Researcher: The target is an ABM domain-containing protein from Alphaproteobacteria.

Target sequence: MQPDDDRGPVLIEIEYRVEPARLAEFVSALRRFKSVRQRDGAIRWDVWEDVAEPGRVVETFVVESWVEHQRQHARVTRADQLDQETLHTFQLGGRPPVVRHLLRPS

Starting nanobody: EVQLVESGGGQVETGGSLRLSCQASGSYLFRYYMAWFRQRPGKEREFVATIGSLLIYTTYGSSVKGRFTISRDNAKSTVYLQMNSLKPEDTAVYYCYAWFLYFQSWGQGTQVTVSS

Predicted structure:
């Protein structure tokens, strides 16, 4: 499911589950990936730890236009793709992170 | 965005084998992190297997490790799940999942029924 061209802004929420002992390493890697998000138009980027569930990390950011967001496929480099796959190797059980796309209510 | 269509489901006896296929349409499949999930009757959707795109790795849920194999053929835009030594507990709707950056896509699912 995705919005059409004139839909936005979209809040992106990505939930990761990582080993608590590796949390600092993971957050550092995620912060380095921030520049990839920002190059592709992300704003209000932040990362959050769950106080009740150690190792649950949520990355959030906003993209202003869904169509501009989709153009990011064409701009992603091989190095960016490797960085993203490296982030995924932190996932407990090797599972994909949970991604949500949220719109303001109309 | 990538669109996913699963096939290869069906009915099979305990101990049998099935091979599921997930055909992807759209550009850039080779960039997508691919996975299979399943939903058993009365249960929540659960992770089955994952295959990376650039890094050579696969990961499996504990209940299927050693019996199921995930693979991909980027030239055919297809991801496979080879399911061997099937058990009645493997009866489920199997879903293909693709993820890249913060785009994600789910297939509509294919039914697998394992009879005693």
């Amino acid at each position: 499911m995705q919005p059409d061209d004139d839909r936005g802004p979209v809040l992106i929420e990505i939930e990761y589950r990582v080993e608590p002992a590796r949390l600092a390493e993971f957050v550092s890697a995620l912060r380095r990936f921030k520049s990839v998000r920002q190059r592709d138009g992300a704003i209000r980027w932040d990362v959050w730890e769950d106080v009740a569930e150690p190792g649950r990390v949520v990355e959030t950011f906003v993209v202003e236009s869904w169509v501009e967001h989709q153009r990011q496929h064409a701009r992603v480099t091989r190095a960016d793709q490797l960085d993203q796959e490296t982030l995924h190797t932190f996932q407990l059980g090797g599972r994909p992170p949970v991604v949500r796309h949220l719109l303001r209510p109309s | 965005e990538v669109q996913l269509v699963e096939s290869g489901g069906g009915q099979v006896e305990t101990g049998g084998s099935l091979r599921l296929s997930c055909q992807a349409s759209g550009s850039y499949l080779f960039r997508y992190y691919m996975a299979w999930f399943r939903q058993r009757p009365g249960k929540e959707r659960e992770f089955v297997a994952t295959i990376g795109s650039l890094l050579i790795y696969t990961t499996y849920g504990s209940s299927v490790k050693g019996r199921f194999t995930i693979s991909r053929d980027n030239a055919k835009s297809t991801v496979y799940l080879q399911m061997n030594s099937l058990k009645p507990e493997d009866t489920a709707v199997y879903y293909c999942y693709a993820w890249f950056l913060y785009f994600q896509s789910w297939g509509q699912g294919t039914q697998v029924t394992v009879s005693s």

Modeller: All structures and binding effects here come from prediction, not from laboratory measurement.

Researcher: Is there any predicted binding benefit from W99Q, numbering sequentially along each chain?

Modeller: Yes, a predicted benefit, and the change is kept. In CDR3, Trp99 rests against the target's Gln84, His88 and Pro97. Glutamine instead hydrogen-bonds to His88 and the Pro97 backbone, while the binder's Thr59 gains a bond to the target's Gly94 backbone. A slimmer, polar side chain may suit this partly polar patch.

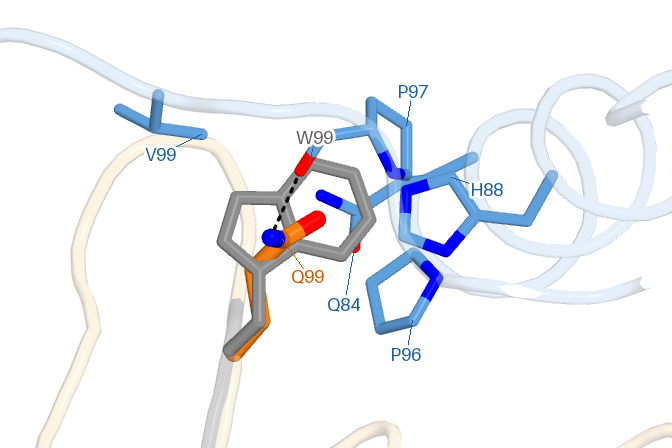
W99Q, old side chain gray and new orange, with the target's Gln84, His88 and Pro97 in blue. Each close-up shows one of several predicted models, with close polar atoms joined by dashes; the text goes by what most predictions agree on, which may be fewer bonds.

Researcher: Is binding impaired by Y33I?

Modeller: Not at all; predicted binding is enhanced, so this becomes the best design so far. In CDR1, Tyr33 touches the target's His88 and Pro96 and bonds to the Gly94 backbone. Isoleucine lies against Glu85 and His88 instead. It gives up a hydrogen bond, so the contacts alone don't explain the gain.

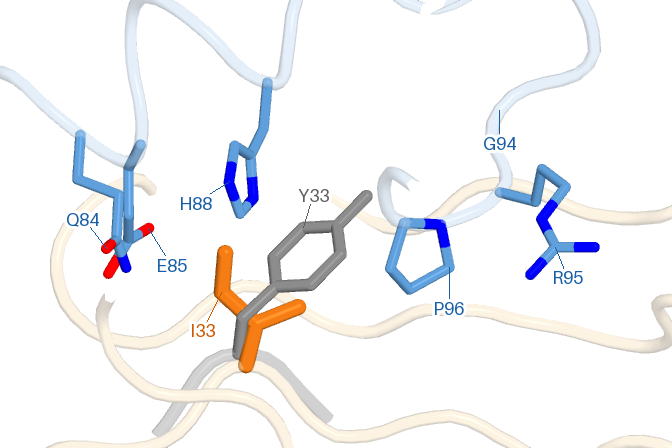
Y33I beside the target's Glu85, His88, Gly94 and Pro96.

Researcher: Does the L54V variant retain, exceed or fall short of the binding of the best design so far?

Modeller: It is predicted to retain it, so leucine stays. This CDR2 residue meets the target's Gln81 and Leu82, and its backbone bonds to Glu85. Valine preserves all that and adds side-chain contact with Arg78 and Glu85, to no evident advantage.

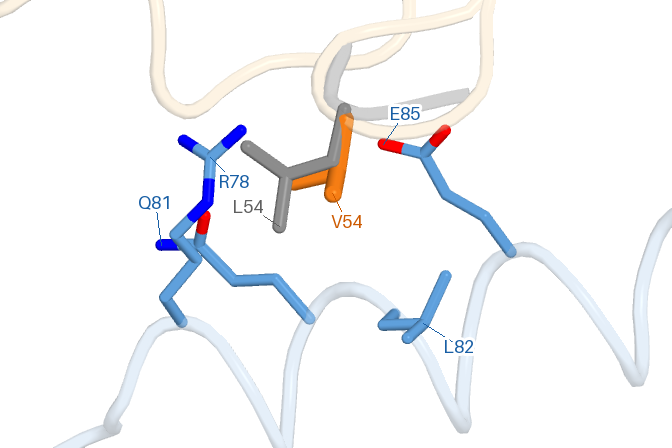
L54V with the target's Arg78, Gln81, Leu82 and Glu85.

Researcher: Is A35M/Q99M predicted to strengthen or weaken binding?

Modeller: To weaken it greatly, and both changes are dropped. Met35 in CDR1 touches the target's Pro96, as alanine does. Met99 meets His88 and Pro97 but cannot make glutamine's hydrogen bond to the Pro97 backbone. The binder's framework residues Phe37 and Phe47 also lose the target's Arg95, and Phe47 loses Pro96. Crowding or the missing bond could be responsible; this design cannot separate them.

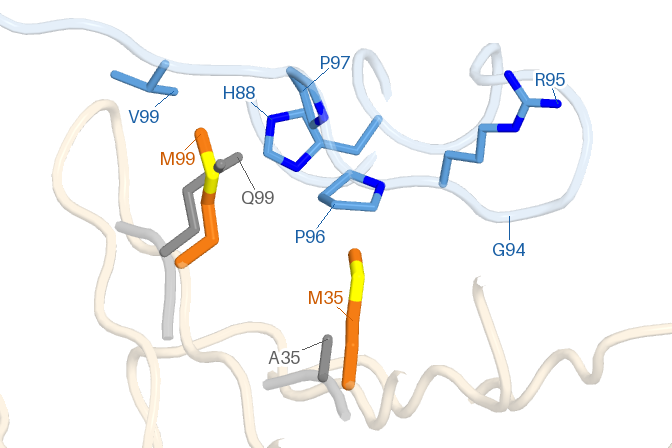
A35M/Q99M near the target's His88, Arg95, Pro96 and Pro97.

Researcher: Is the L101S variant a stronger binder?

Modeller: No, it is expected to bind about as well, and is set aside. Leu101 in CDR3 nestles against the target's His73, Val76 and Gln84. Serine keeps the backbone bond to Gln84 and trades that packing for a hydrogen bond to Arg37, apparently an even exchange.

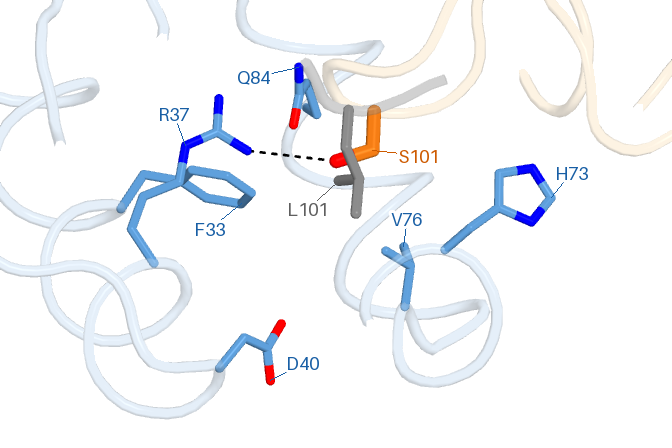
L101S among the target's Arg37, His73, Val76 and Gln84.

Researcher: Any binding benefit from S53D/L55D?

Modeller: None. The pair is a predicted liability and is discarded. In CDR2, Ser53 loses its side-chain bond to the target's Glu85, and aspartate puts a negative charge beside that acid. Asp55 loses leucine's contact with Leu82 and Glu85, and the binder's Leu54 loses its backbone bond to Glu85. Repulsion plausibly loosens the loop, though neither change is isolated.

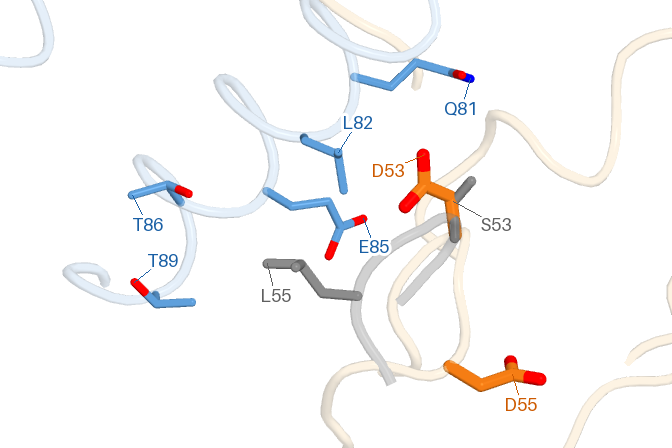
S53D/L55D facing the target's Gln81, Leu82 and Glu85.

Researcher: Is binding impaired by T50L?

Modeller: No, it's preserved in the prediction, but without a gain threonine stays. In CDR2, Thr50 hydrogen-bonds to the target's Gly94 backbone. Leucine replaces that with nonpolar contact on Pro96, which the binder's Ala35 stops touching. Either chemistry seems acceptable here.

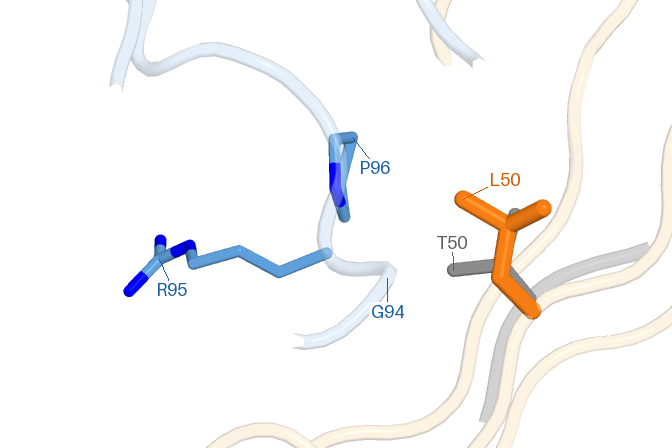
T50L beside the target's Gly94, Arg95 and Pro96.

Researcher: How does G52Y/L101Q compare with the best design so far?

Modeller: It exceeds it in predicted binding, and both changes carry forward. Gly52 in CDR2 only grazes the target's Glu85, whereas tyrosine lies along Glu85 and His88 and hydrogen-bonds to His88. Gln101 keeps leucine's Val76 contact and backbone bond to Gln84, adding side-chain bonds to Arg37 and Gln84. The binder's Tyr57 also reaches the target's Thr89, though Ile33 and Thr50 lose their holds on His88 and Gly94, respectively. Filling space and pairing polar groups may both help, but the credit belongs to the pair.

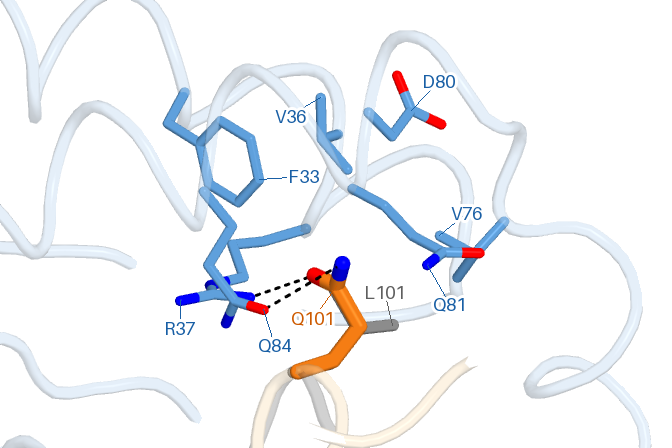
The L101Q change, with the target's Arg37, Val76 and Gln84.

Researcher: Is Y102E predicted to strengthen or weaken binding?

Modeller: To weaken it severely, so tyrosine stays. Tyr102 in CDR3 sits among the target's Ile12, Arg37, Phe61 and His69, with a backbone bond to His101. With glutamate, the binder has no reliably predicted placement, so new contacts can't be read. Swapping a ring for a charge in this partly hydrophobic site is probably costly, even with Arg37 nearby.

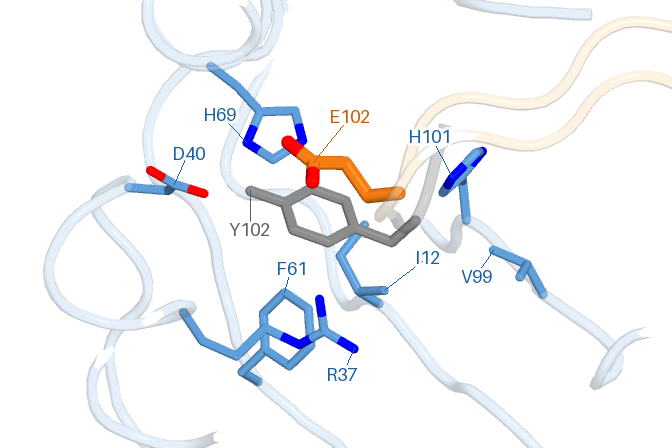
Y102E overlaid on the earlier design's pose, with the target's Ile12, Arg37, Phe61 and His69.

Researcher: Is the A35Q variant a stronger binder?

Modeller: No, it's modelled as weaker and isn't kept. Ala35 only brushes the target's Pro96. Glutamine adds a bond to the Gly94 backbone, but the binder's Phe37 and Phe47 lose Arg95, and its Arg31 loses a backbone bond to Gln81. Arg95 contact also disappears in the Met35 design, suggesting that long side chains here displace the framework.

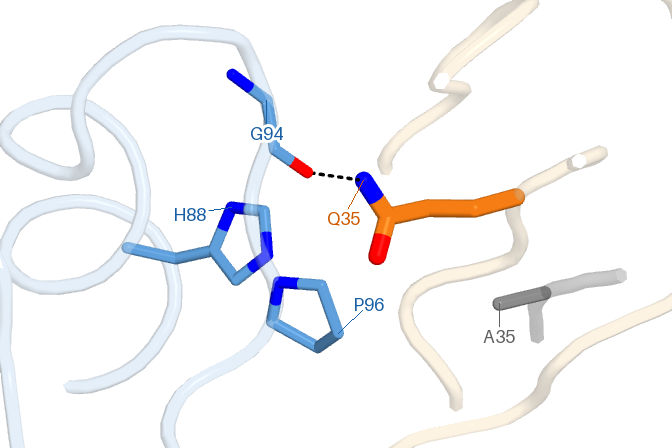
A35Q near the target's His88, Gly94 and Pro96.

Researcher: Any binding benefit from Q101N?

Modeller: No benefit and no harm are predicted, so glutamine remains. The shorter asparagine still bonds to the target's Arg37, touches Val76 and holds Gln84 through its backbone. Only the side-chain bond to Gln84 goes, which suggests it is dispensable.

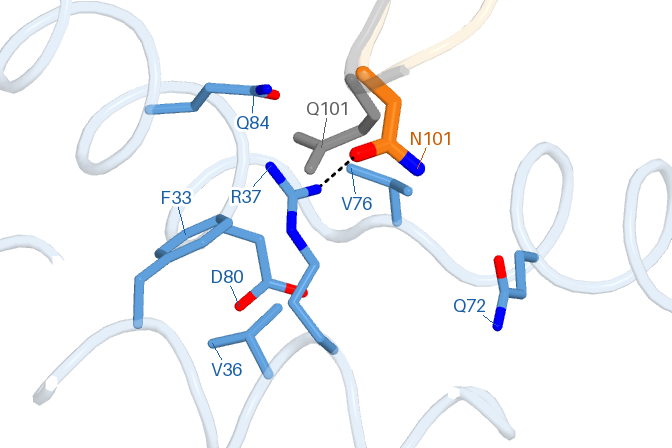
Q101N among the target's Arg37, Val76 and Gln84.

Researcher: Is binding impaired by R31L?

Modeller: No, predicted binding holds steady, and arginine is retained. In CDR1, Arg31 bonds to the target's Val76 backbone and, through its own backbone, to Gln81. Leucine keeps only the latter, while the binder's Gln101 gains a bond to Gln81. The positive charge appears unnecessary.

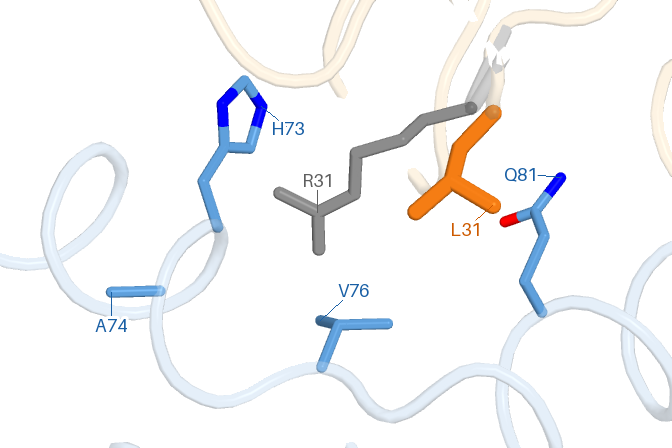
R31L beside the target's His73, Val76 and Gln81.

Researcher: Does F100Y retain, exceed or fall short of the binding of the best design so far?

Modeller: It retains it in the prediction, and phenylalanine stays. This CDR3 ring touches the target's His73, Val76 and Gln81. Tyrosine loses Val76, and its hydroxyl finds no target partner. Gln81 bonds to the binder's Gln101 in place of Arg31. Either ring seems to serve.

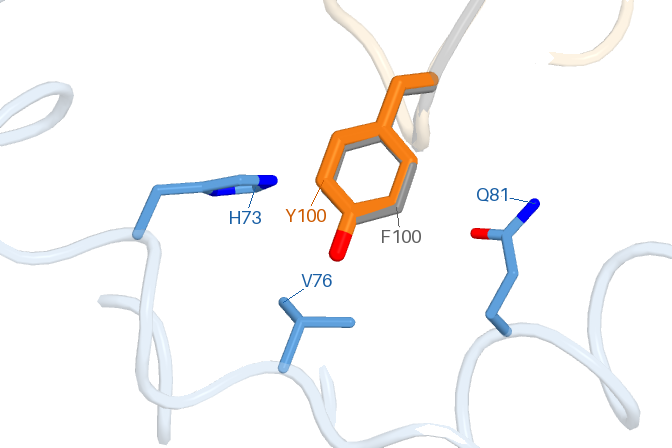
F100Y against the target's His73, Val76 and Gln81.

Researcher: Is L55P predicted to strengthen or weaken binding?

Modeller: To weaken it, so it is dropped. Leu55 leans on the target's Leu82 and Glu85 and makes a backbone bond to Glu85. Proline has no backbone NH to donate and only skims Glu85. The binder's Tyr52 also loses its bond to the target's His88. Asp55 loses the same leucine contacts, so both the packing and the backbone bond may matter.

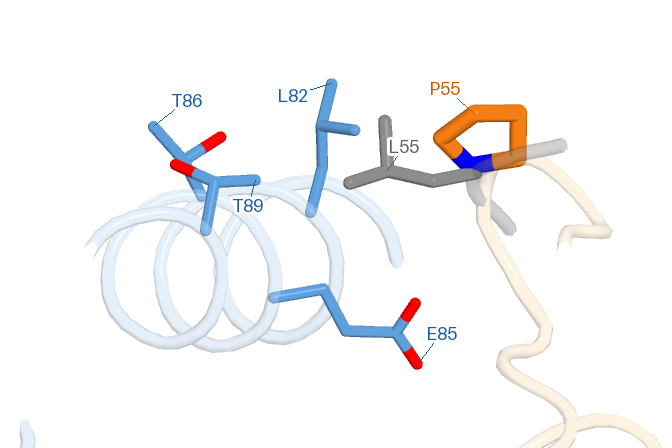
L55P near the target's Leu82, Glu85 and Thr86.

Researcher: Is the L54S variant a stronger binder?

Modeller: No, it is expected to bind about as well, and leucine remains. Serine gives up side-chain contact with the target's Arg78, Gln81 and Glu85, but keeps Leu82 and the backbone bond to Glu85. Together with valine, this suggests the backbone matters more here than side-chain size.

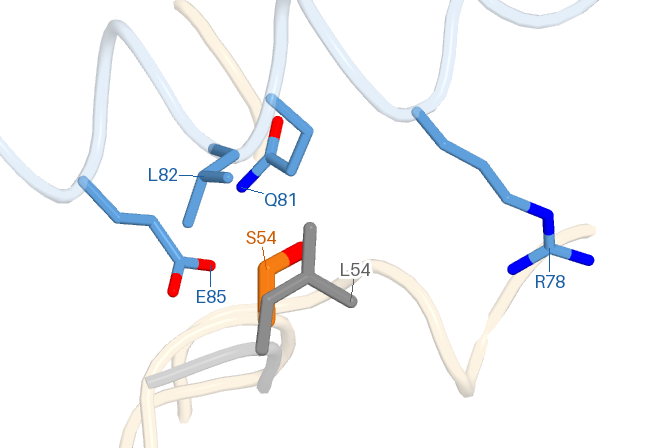
L54S with the target's Arg78, Gln81, Leu82 and Glu85.

Researcher: Any binding benefit from S105M?

Modeller: No predicted benefit or harm, so serine stays. Neither side chain at this end of CDR3 makes lasting contact with the target. The binder's Arg31 gains a bond to the target's His73 backbone, with no evident effect.

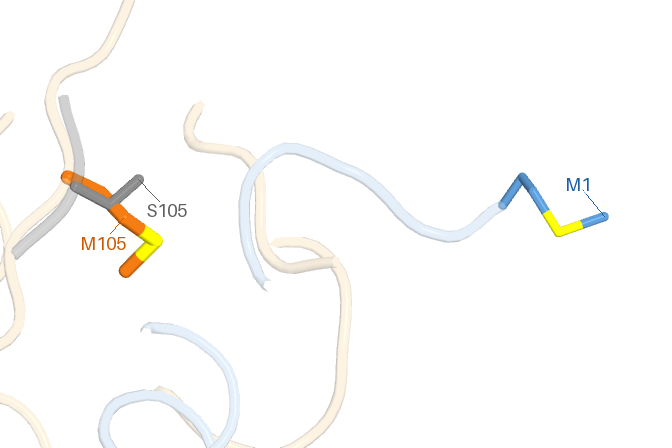
S105M, with the target's Met1.

Researcher: Is binding impaired by I33R?

Modeller: No, it's predicted to be preserved, and isoleucine remains. Ile33 touches the target's Glu85, whereas arginine bonds to His88 and the Gly94 backbone and reaches Pro96. Meanwhile, the binder's Tyr52 loses its His88 bond and Thr50 its Pro96 contact, so arginine may simply take over its neighbours' roles.

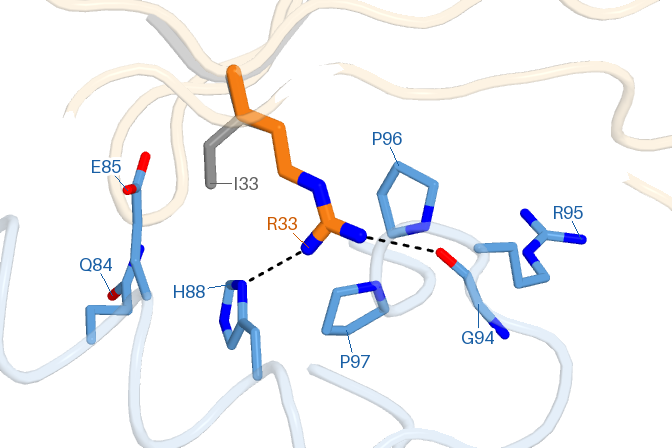
I33R among the target's Glu85, His88, Gly94 and Pro96.

Researcher: Which design is best overall?

Modeller: The one carrying Y33I/G52Y/W99Q/L101Q. Its predicted binding is far better than the starting nanobody's, and its interface is modelled with confidence.

Final sequence: EVQLVESGGGQVETGGSLRLSCQASGSYLFRYIMAWFRQRPGKEREFVATIYSLLIYTTYGSSVKGRFTISRDNAKSTVYLQMNSLKPEDTAVYYCYAQFQYFQSWGQGTQVTVSS

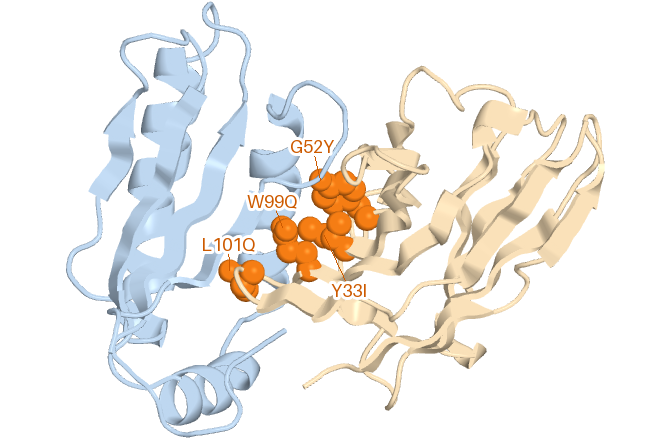
The final complex, target pale blue and binder pale orange, with side chains that differ from the start as orange spheres.

Researcher: What does this target want from a binder?

Modeller: In CDR3, the predictions favor an aromatic ring at 102 against the target's Ile12, Phe61 and His69, another at 100 by His73, and glutamine at 99 bonding to the Pro97 backbone. At 101, either amide can engage the target's Arg37.

In CDR2, they favor backbone bonds from positions 53 to 55 to the target's Glu85, leucine at 55 against Leu82, and tyrosine at 52 by His88, though that tyrosine is only assessed together with Gln101. In CDR1, isoleucine or arginine suits 33, and a small residue at 35 seems to let the binder's Phe37 and Phe47 reach the target's Arg95. Binder positions 31, 50, 54 and 105 tolerate the changes tried.

The predictions argue against glutamate at 102, paired aspartates at 53 and 55, proline at 55 and long side chains at 35. An added hydrogen bond seems worth little when neighbouring contacts are lost in exchange.